# A minibinder against an archaeal DUF5615 domain

The surface covered by this 85-residue minibinder lay at the C-terminal end of its target, a DUF5615 domain-containing protein from Archaea. It comprised an exposed β-strand, the loop leading into it and a neighbouring helix, with hydrophobic side chains set among many lysines and arginines.

Target sequence: MHFKLDENIPLRLERFLKTMNYSVSTVFSENISGINDTDLLSLCTKEDFILVTLDKDFVNLSSVQAHAGIIILRLRSQGIRAVIDAFERIVEKIPLQRAKNHVVIVEEHSIKIRR

Starting binder sequence: LLRRRRRRRLRFRLRRRRRRRGRPYYILTLEVGGNTVEVYLFGPRAPQFDEEVVEEFLEELYEDFGFDEDDFFDDEFIERILAAA

A model of the two together, with the target as the first chain:
Amino acid sequence: MHFKLDENIPLRLERFLKTMNYSVSTVFSENISGINDTDLLSLCTKEDFILVTLDKDFVNLSSVQAHAGIIILRLRSQGIRAVIDAFERIVEKIPLQRAKNHVVIVEEHSIKIRR
Amino acid sequence: LLRRRRRRRLRFRLRRRRRRRGRPYYILTLEVGGNTVEVYLFGPRAPQFDEEVVEEFLEELYEDFGFDEDDFFDDEFIERILAAA
Repeated sequence: MHFKLDENIPLRLERFLKTMNYSVSTVFSENISGINDTDLLSLCTKEDFILVTLDKDFVNLSSVQAHAGIIILRLRSQGIRAVIDAFERIVEKIPLQRAKNHVVIVEEHSIKIRR
Repeated sequence: LLRRRRRRRLRFRLRRRRRRRGRPYYILTLEVGGNTVEVYLFGPRAPQFDEEVVEEFLEELYEDFGFDEDDFFDDEFIERILAAA
């Protein structure tokens, strides 16, 4: 199971996930920064990657394009602490494998999961 | 085949999870039009699981996933969720 972090995700999250022994990469480390949403999602789908993003537009895109899983961090603050706290909430409440082939919306006080 | 009640499509399951540490939280599962949506509700508003909290949350689900409000979120459905909490 591999997570692909969108360009707006703080790099500290990559380090956090690697510390927890997850397979993870970013658009920066693969030199594809600036890739459009449709192409990013297509790449993730082809490679069986779970996309992690701050961009809520992927909720709508997930309805019209195939994906291997999308985690959307819809937070009031998009700073490093808020992003790490959001991922800790996921891990505490659900196995991260629940994100495979699902849309997961993570907020300060809720987690919403749909196939 | 004529359905007896239209609101029969609005099904849910509500579970309360207790934690050894931290606040309890709710897991709401909804079945609408062949879609299953699972929602974890936590934080300071979870103990105040009242009509305003439920209504706001259902409106967010409608916005996020495109569920028809008329098919999904009537006053009777909200009252059923509140009664189950």

Every structure and effect on binding described here was computed, not measured.

In the starting model, the binder's third strand paired with the target's edge strand through backbone hydrogen bonds from binder E38, Y40 and F42 to target I113, I111 and H109, respectively. The binder's second helix lay over target I105 and K112, while its first two strands approached target E92 and K93. Each mutant was made from the running best, initially the starting design, and compared with it. All replacements were in the binder.

## The second helix and target K112

The first mutant combined Y25Q, F57D and L61E. Y25, in the second strand, had rested against target K93; in the second helix, L61 had packed against target K112 and F57 had grazed it. This mutant was expected to be a much weaker binder, and could not be placed confidently on the target. Acids might seem natural partners for a lysine, but they probably cost the helix nonpolar packing, including against the lysine's hydrocarbon stem.

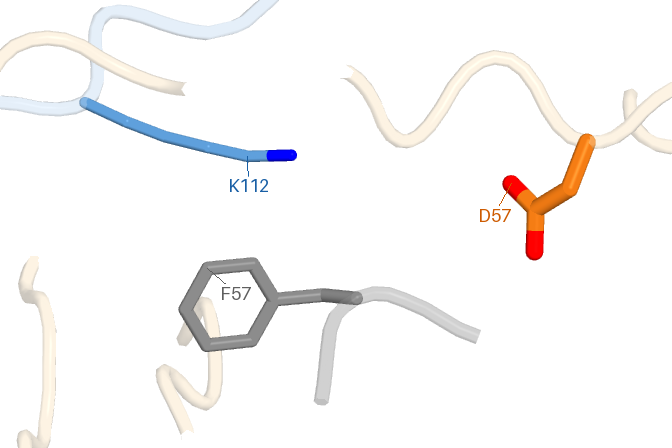
F57D near target K112, overlaid on the earlier design's pose, with the old side chain gray, the new one orange and target residues blue. The close-ups each come from a single predicted structure, whose polar contacts are dashed; the discussion ignores those that don't recur across predictions.

Mutant 2 carried R45Y and E60R. Loop residue R45 had no persistent target contact, whereas E60 formed a salt bridge with target K112 while lying near the like-charged target E107. A weaker binder was expected. Y45 settled against target H109 and R60 paired with E107, but R60 also faced the positive target residues R74 and K112, and binder R19 lost its salt bridge to target E92. The charge reversal seemed to be a poor trade.

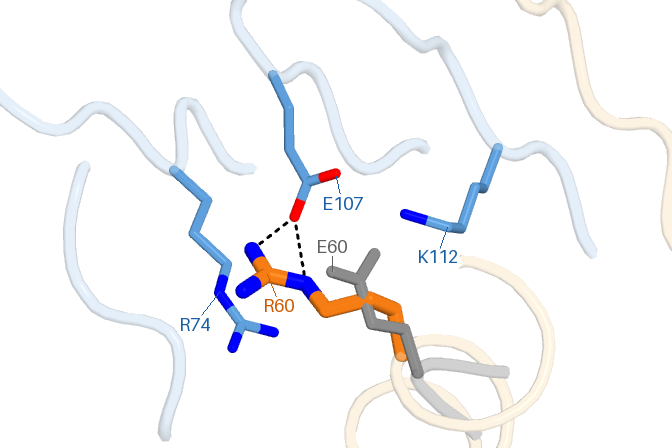
E60R with target R74, E107 and K112.

In mutant 3, E60R was paired with T36V, at a third-strand position that only brushed target I113, R114 and R115. This too was expected to bind more weakly. V36 remained as marginal as the threonine, while R60 again gained E107 at the price of facing R74 and K112. The repetition suggested that position 60 was better matched to those basic residues than to the acid.

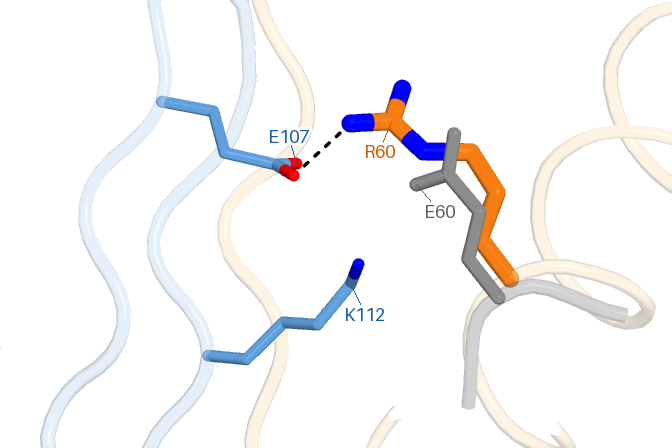
E60R with target E107 and K112.

## The paired strands and the adjoining loop

Mutant 4 introduced V39E and G43Y. V39, in the pairing strand, had packed against target K112, and loop residue G43 had made slight contact with target H109. The expectation was a far weaker binder, with no reliable docking arrangement. Glutamate favors β-structure less than valine does, and tyrosine lacks glycine's backbone freedom, so either might have disturbed the strand and its turn.

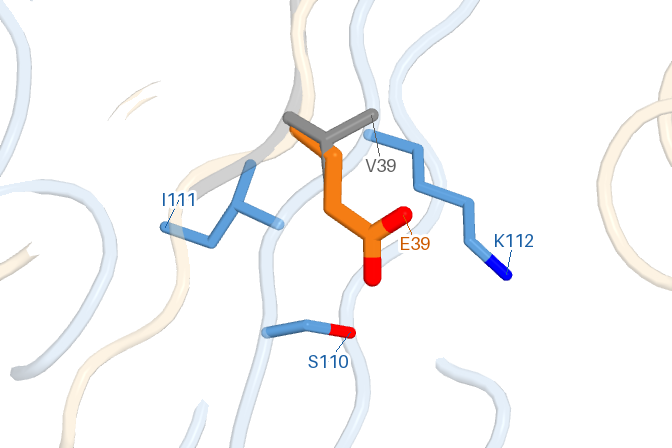
V39E with target S110, I111 and K112.

V39Y and F42V made up mutant 5. Besides V39's contact with K112, this altered the loop phenylalanine that nestled among target R89, K93 and E108 through I111. The mutant was expected to be a much weaker binder, and its placement was uncertain. Valine probably could not span the space filled by the ring, while tyrosine may have crowded position 39.

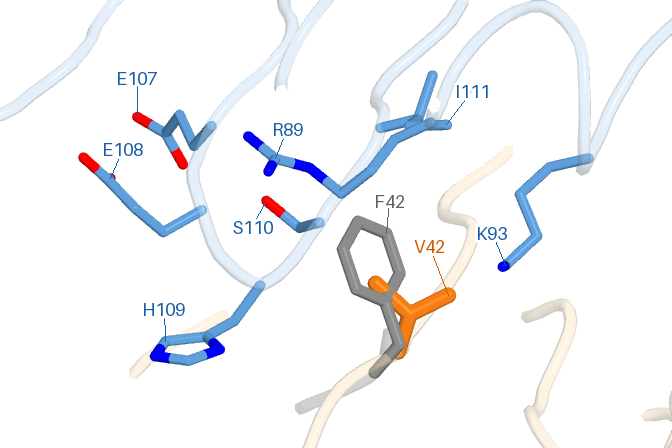
F42V with target R89, K93 and E107 through I111.

Mutant 6 combined V39I, Y40D and F65L. V39 had touched target K112; Y40 had covered target K93, I94, I111 and I113; and F65, in the second helix, had lain on target I105, K112 and R114. Much weaker binding was expected, and no convincing complex emerged. Putting a charge against the isoleucines looked the harshest change, although the other replacements could have contributed.

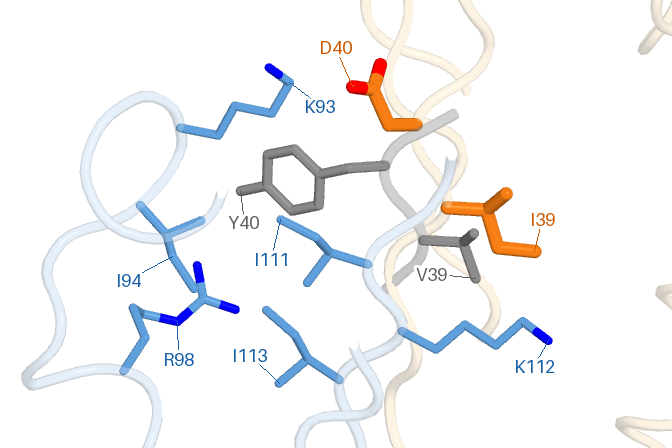
Y40D and V39I overlaid on the earlier design's pose, with target K93, I94, R98 and I111 through I113.

Mutant 7 altered one face of the strand with T36Y, E38F and Y40H. T36 had been peripheral, E38 had formed a salt bridge with target R98, and Y40 had covered the isoleucine patch. It was expected to be a far weaker binder and lacked a dependable pose. Phenylalanine could not preserve the salt bridge, and the smaller, more polar histidine was plausibly a poorer cover for the patch.

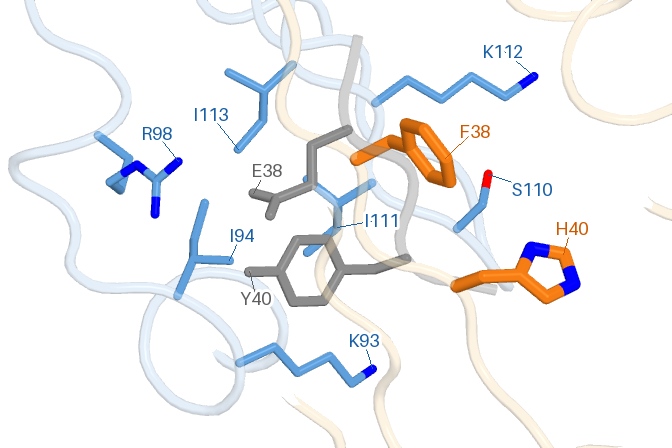
Y40H and E38F with target K93, I94, R98 and S110 through I113.

In mutant 8, F42I replaced the ring beside the target's H109 loop, and D64E lengthened a helix residue that bridged to target R74 and K112 and packed against I105. Although hydrophobicity and charge were conserved, a much weaker binder was expected, again without a trustworthy pose. Shape or reach may therefore have mattered: like valine, isoleucine branches near the backbone and cannot reproduce a flat ring.

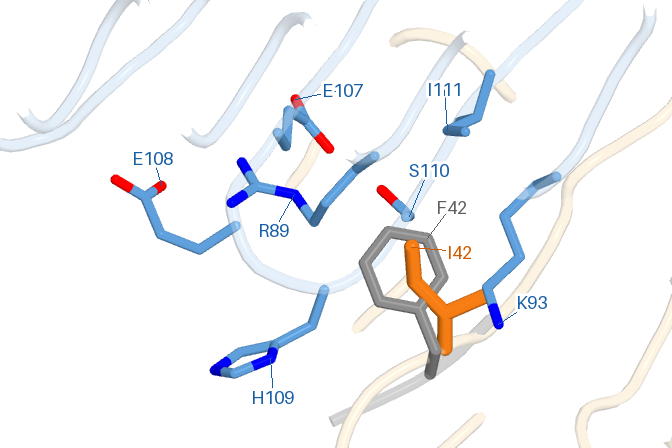
F42I with target R89, K93 and E107 through I111.

Mutant 9 carried V39N and Y40I, changing the strand residues that met target K112 and the isoleucine patch. It was expected to be a weaker binder. N39 still touched K112 and added a hydrogen bond to target S110. I40 kept its backbone bond and packing with target I111 but no longer reached K93, I94 or I113. The new hydrogen bond apparently did not make up for the lost coverage.

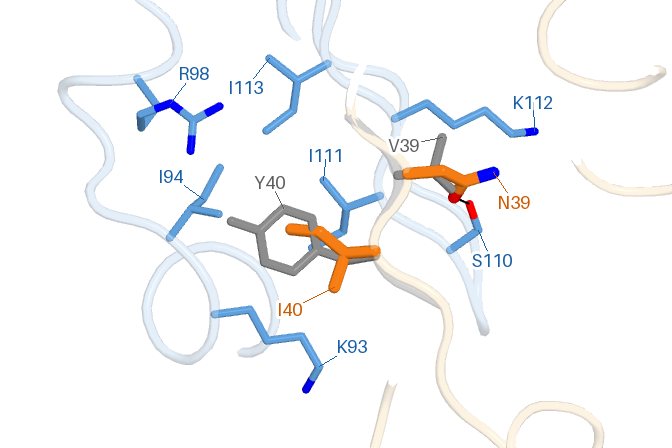
Y40I and V39N with target K93, I94, R98 and S110 through I113.

## Around target H109 and the helix contact

Mutant 10 brought together P44A, E51A and L61V. Loop residue P44 had packed against target H109, helix residue E51 had no regular partner on the target, and L61 had met target K112. This combination was expected to be a stronger binder and became the running best. V61 retained the K112 contact, A44 only skimmed H109, and binder R19 lost its link to target E92. These contacts did not explain the gain; a less constrained loop or better-seated helix was possible.

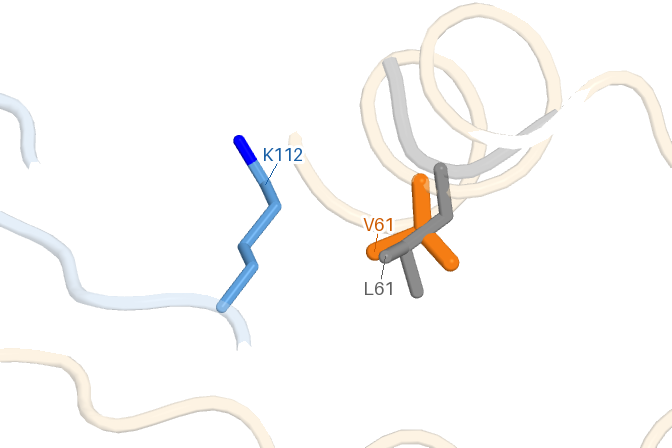
L61V beside target K112.

On that background, mutant 11 added E60K and F65L. E60 had paired with target K112, and F65 now spread across target V59, I105, K112 and R114. The result was expected to be a much weaker binder. K60 made only glancing contact with target E107 and K112, while L65 kept I105 and R114 but lost V59 and K112. Losing both a salt bridge and broad nonpolar coverage was the likely cost.

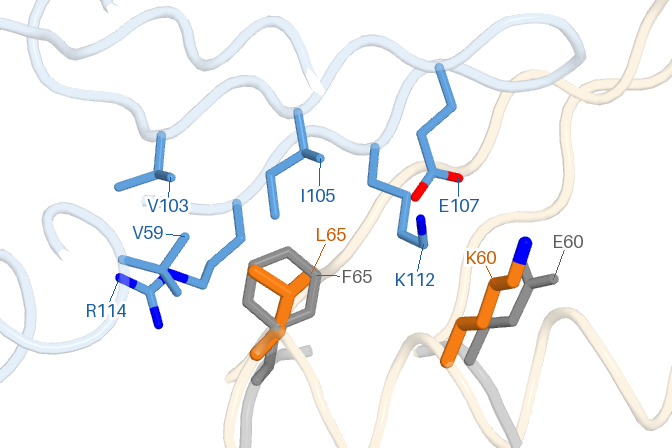
F65L and E60K with target V59, V103, I105, E107, K112 and R114.

Mutant 12 enlarged A44, which skimmed target H109, and V61, which packed against target K112, through A44N and V61Y. A far weaker binder was expected, and its position on the target was unresolved. Since leucine and valine had both been accommodated at 61, an aromatic ring may have been too bulky there, though the asparagine's effect could not be separated.

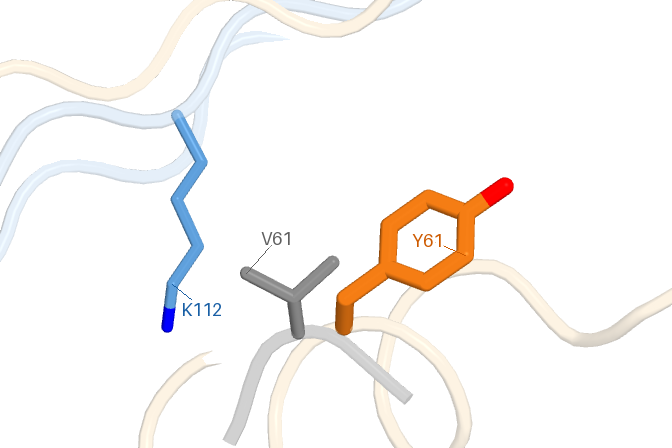
V61Y beside target K112.

Mutant 13 combined V39T, A44Y and F65Y, at residues that met target K112, H109 and the patch around I105, respectively. It was expected to be a much weaker binder. Yet T39 and Y44 kept similar contacts, and Y65 hydrogen-bonded to the backbone of target V103 and K112, packing on V103 instead of V59. The contacts offered no clear explanation, although burying new hydroxyl groups can cost more than their hydrogen bonds repay.

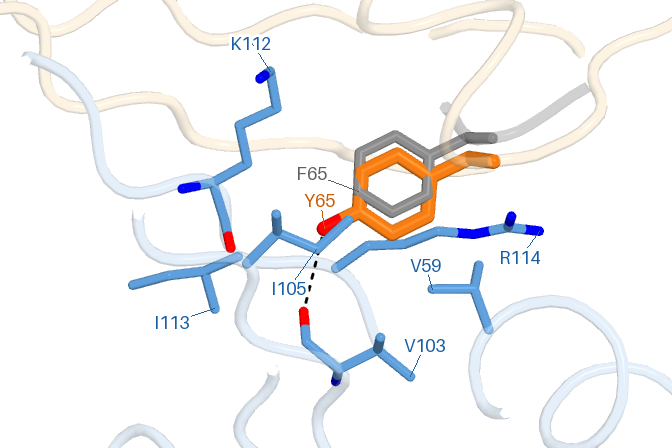
F65Y with target V59, V103, I105 and K112 through R114.

L41N and D64K formed mutant 14. Strand residue L41 had lightly touched target H109 and S110, and D64 had bridged target R74 and K112. Much weaker binding was expected, with no credible bound arrangement. A lysine at 64 would probably have repelled both former partners, and asparagine may have weakened the strand's hydrophobic support.

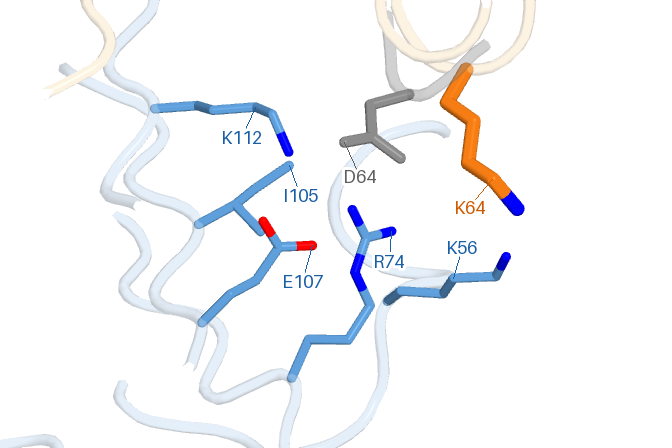
D64K overlaid on the earlier design's pose, with target K56, R74, I105, E107 and K112.

## Target K93 and the flanks of the strand

Mutant 15 paired Y25E with T36V. Y25 had leaned on target K93, and T36 had grazed the target's C-terminal residues. The pair was expected to give a stronger binder and was carried forward. E25 formed a salt bridge with K93, and binder R17 hydrogen-bonded to that lysine's backbone. Binder Y40 gained a hydrogen bond to target R98 but lost its packing on I111. As V36 remained peripheral, the new charge pair was the likelier explanation, though it was not tested alone.

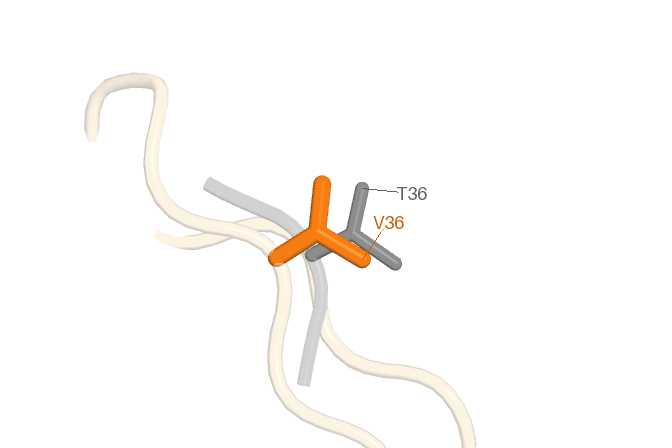
T36V, with no target residue close enough to be drawn.

Mutant 16 added R19D and L41I. R19, in the first strand, now lay near the like-charged target K93, while L41 made light contact with target H109 and S110. Again a stronger binder was expected, and this became the running best. D19 barely reached K93, and I41 only brushed H109. Elsewhere, E25 packed against K93, A44 gained a backbone hydrogen bond to H109, and F57 met target S110. Relief of repulsion and a strand-favoring isoleucine may both have helped seat the binder.

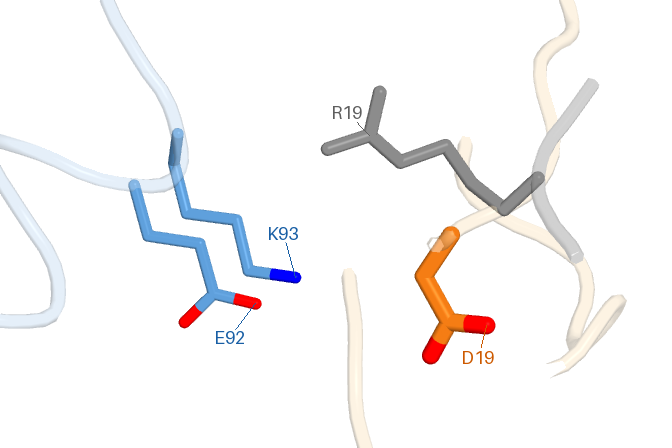
R19D with target E92 and K93.

In mutant 17, E25T replaced the salt-bridge partner of target K93, and V37I enlarged a strand residue lying on target R114. This was expected to be a weaker binder. I37 kept its contact, but T25 offered K93 only a hydrogen bond. Binder A44 also lost hold of target H109, and D19 approached the like-charged target E92. A new bridge from binder D64 to target K56 apparently failed to compensate.

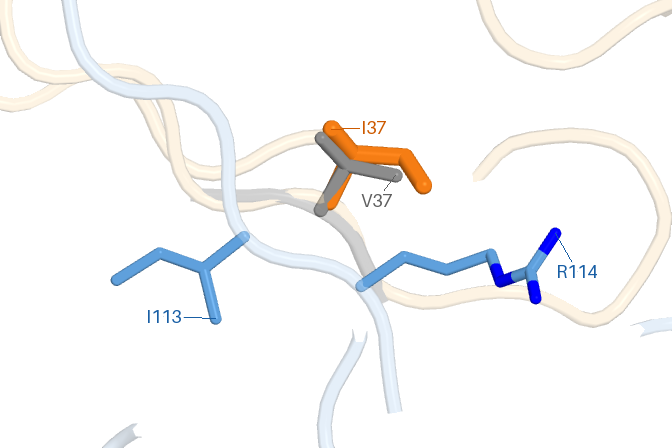
V37I with target I113 and R114.

Mutant 18 carried E25F and R45Y. E25 had paired with target K93, and R45 by now packed against target H109. A much weaker binder was expected. Both rings touched the same partners, but the salt bridge was gone and the binder shifted, losing the R17 bond to K93 and the F57 contact with target S110. Packing alone seemed a poor substitute for charge pairing at 25, although R45Y had also appeared in an earlier unfavorable mutant.

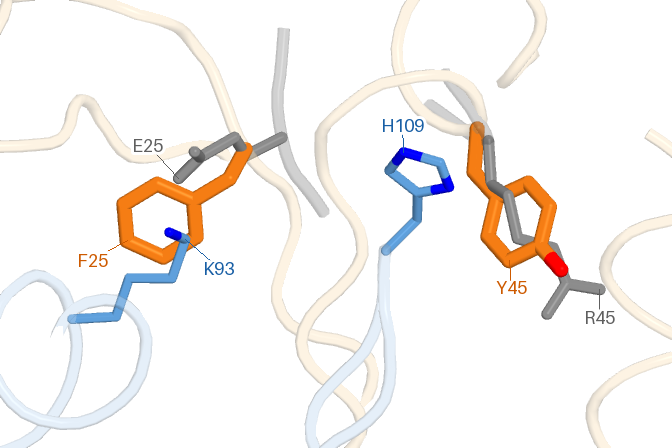
E25F and R45Y with target K93 and H109.

Mutant 19 introduced Y40N and F65D. Y40 had covered target I94 and I113, and F65 had spanned target V59, V103, I105, K112 and R114. It was expected to be a far weaker binder. N40 retained only the backbone bond to target I111, D65 had no lasting contact, and the binder moved, breaking the bridge from E60 to K112. Small polar side chains apparently could not cover these hydrophobic patches.

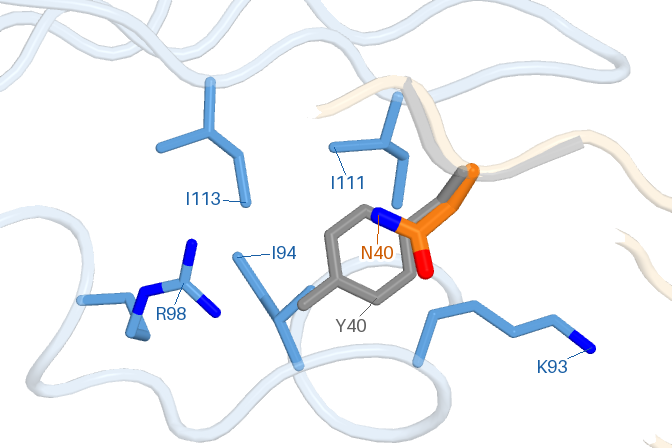
Y40N with target K93, I94, R98, I111 and I113.

## The interface as a whole

The best design overall was mutant 16, which carried R19D, Y25E, T36V, L41I, P44A, E51A and L61V. It had a confidently modelled interface and was expected to be a much stronger binder than the starting design.

Final binder sequence: LLRRRRRRRLRFRLRRRRDRRGRPEYILTLEVGGNVVEVYIFGARAPQFDAEVVEEFLEEVYEDFGFDEDDFFDDEFIERILAAA

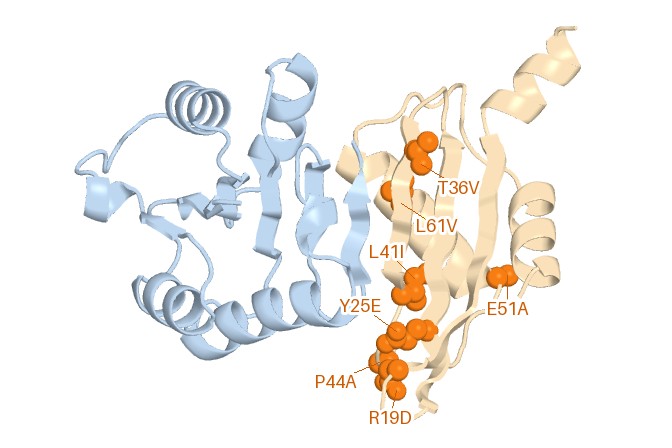
The final complex, with the target pale blue, the binder pale orange and side chains that differ from the start shown as orange spheres.

Because replacements always came in groups, preferences at single positions remained inferences. The predictions favored a binder strand paired with target H109 through I113, with large aromatic side chains around it: Y40 over target I94 and I113, F42 between the H109 loop and target R89 and K93, and F65 over target V59, V103 and I105. Modest nonpolar residues suited the approach to target K112, with valine at binder positions 39 and 61, and alanine served at 44 beside target H109.

The predictions also favored acids facing the target's basic residues: E25 for K93, E38 for R98, E60 for K112, and D64 for R74 and K112. They argued against positive charges at binder positions 60 and 64, and perhaps 19; against bulky rings at 39 and 61; and against making the aromatic residues at 40, 42 and 65 smaller or more polar, even where a new hydrogen bond was available.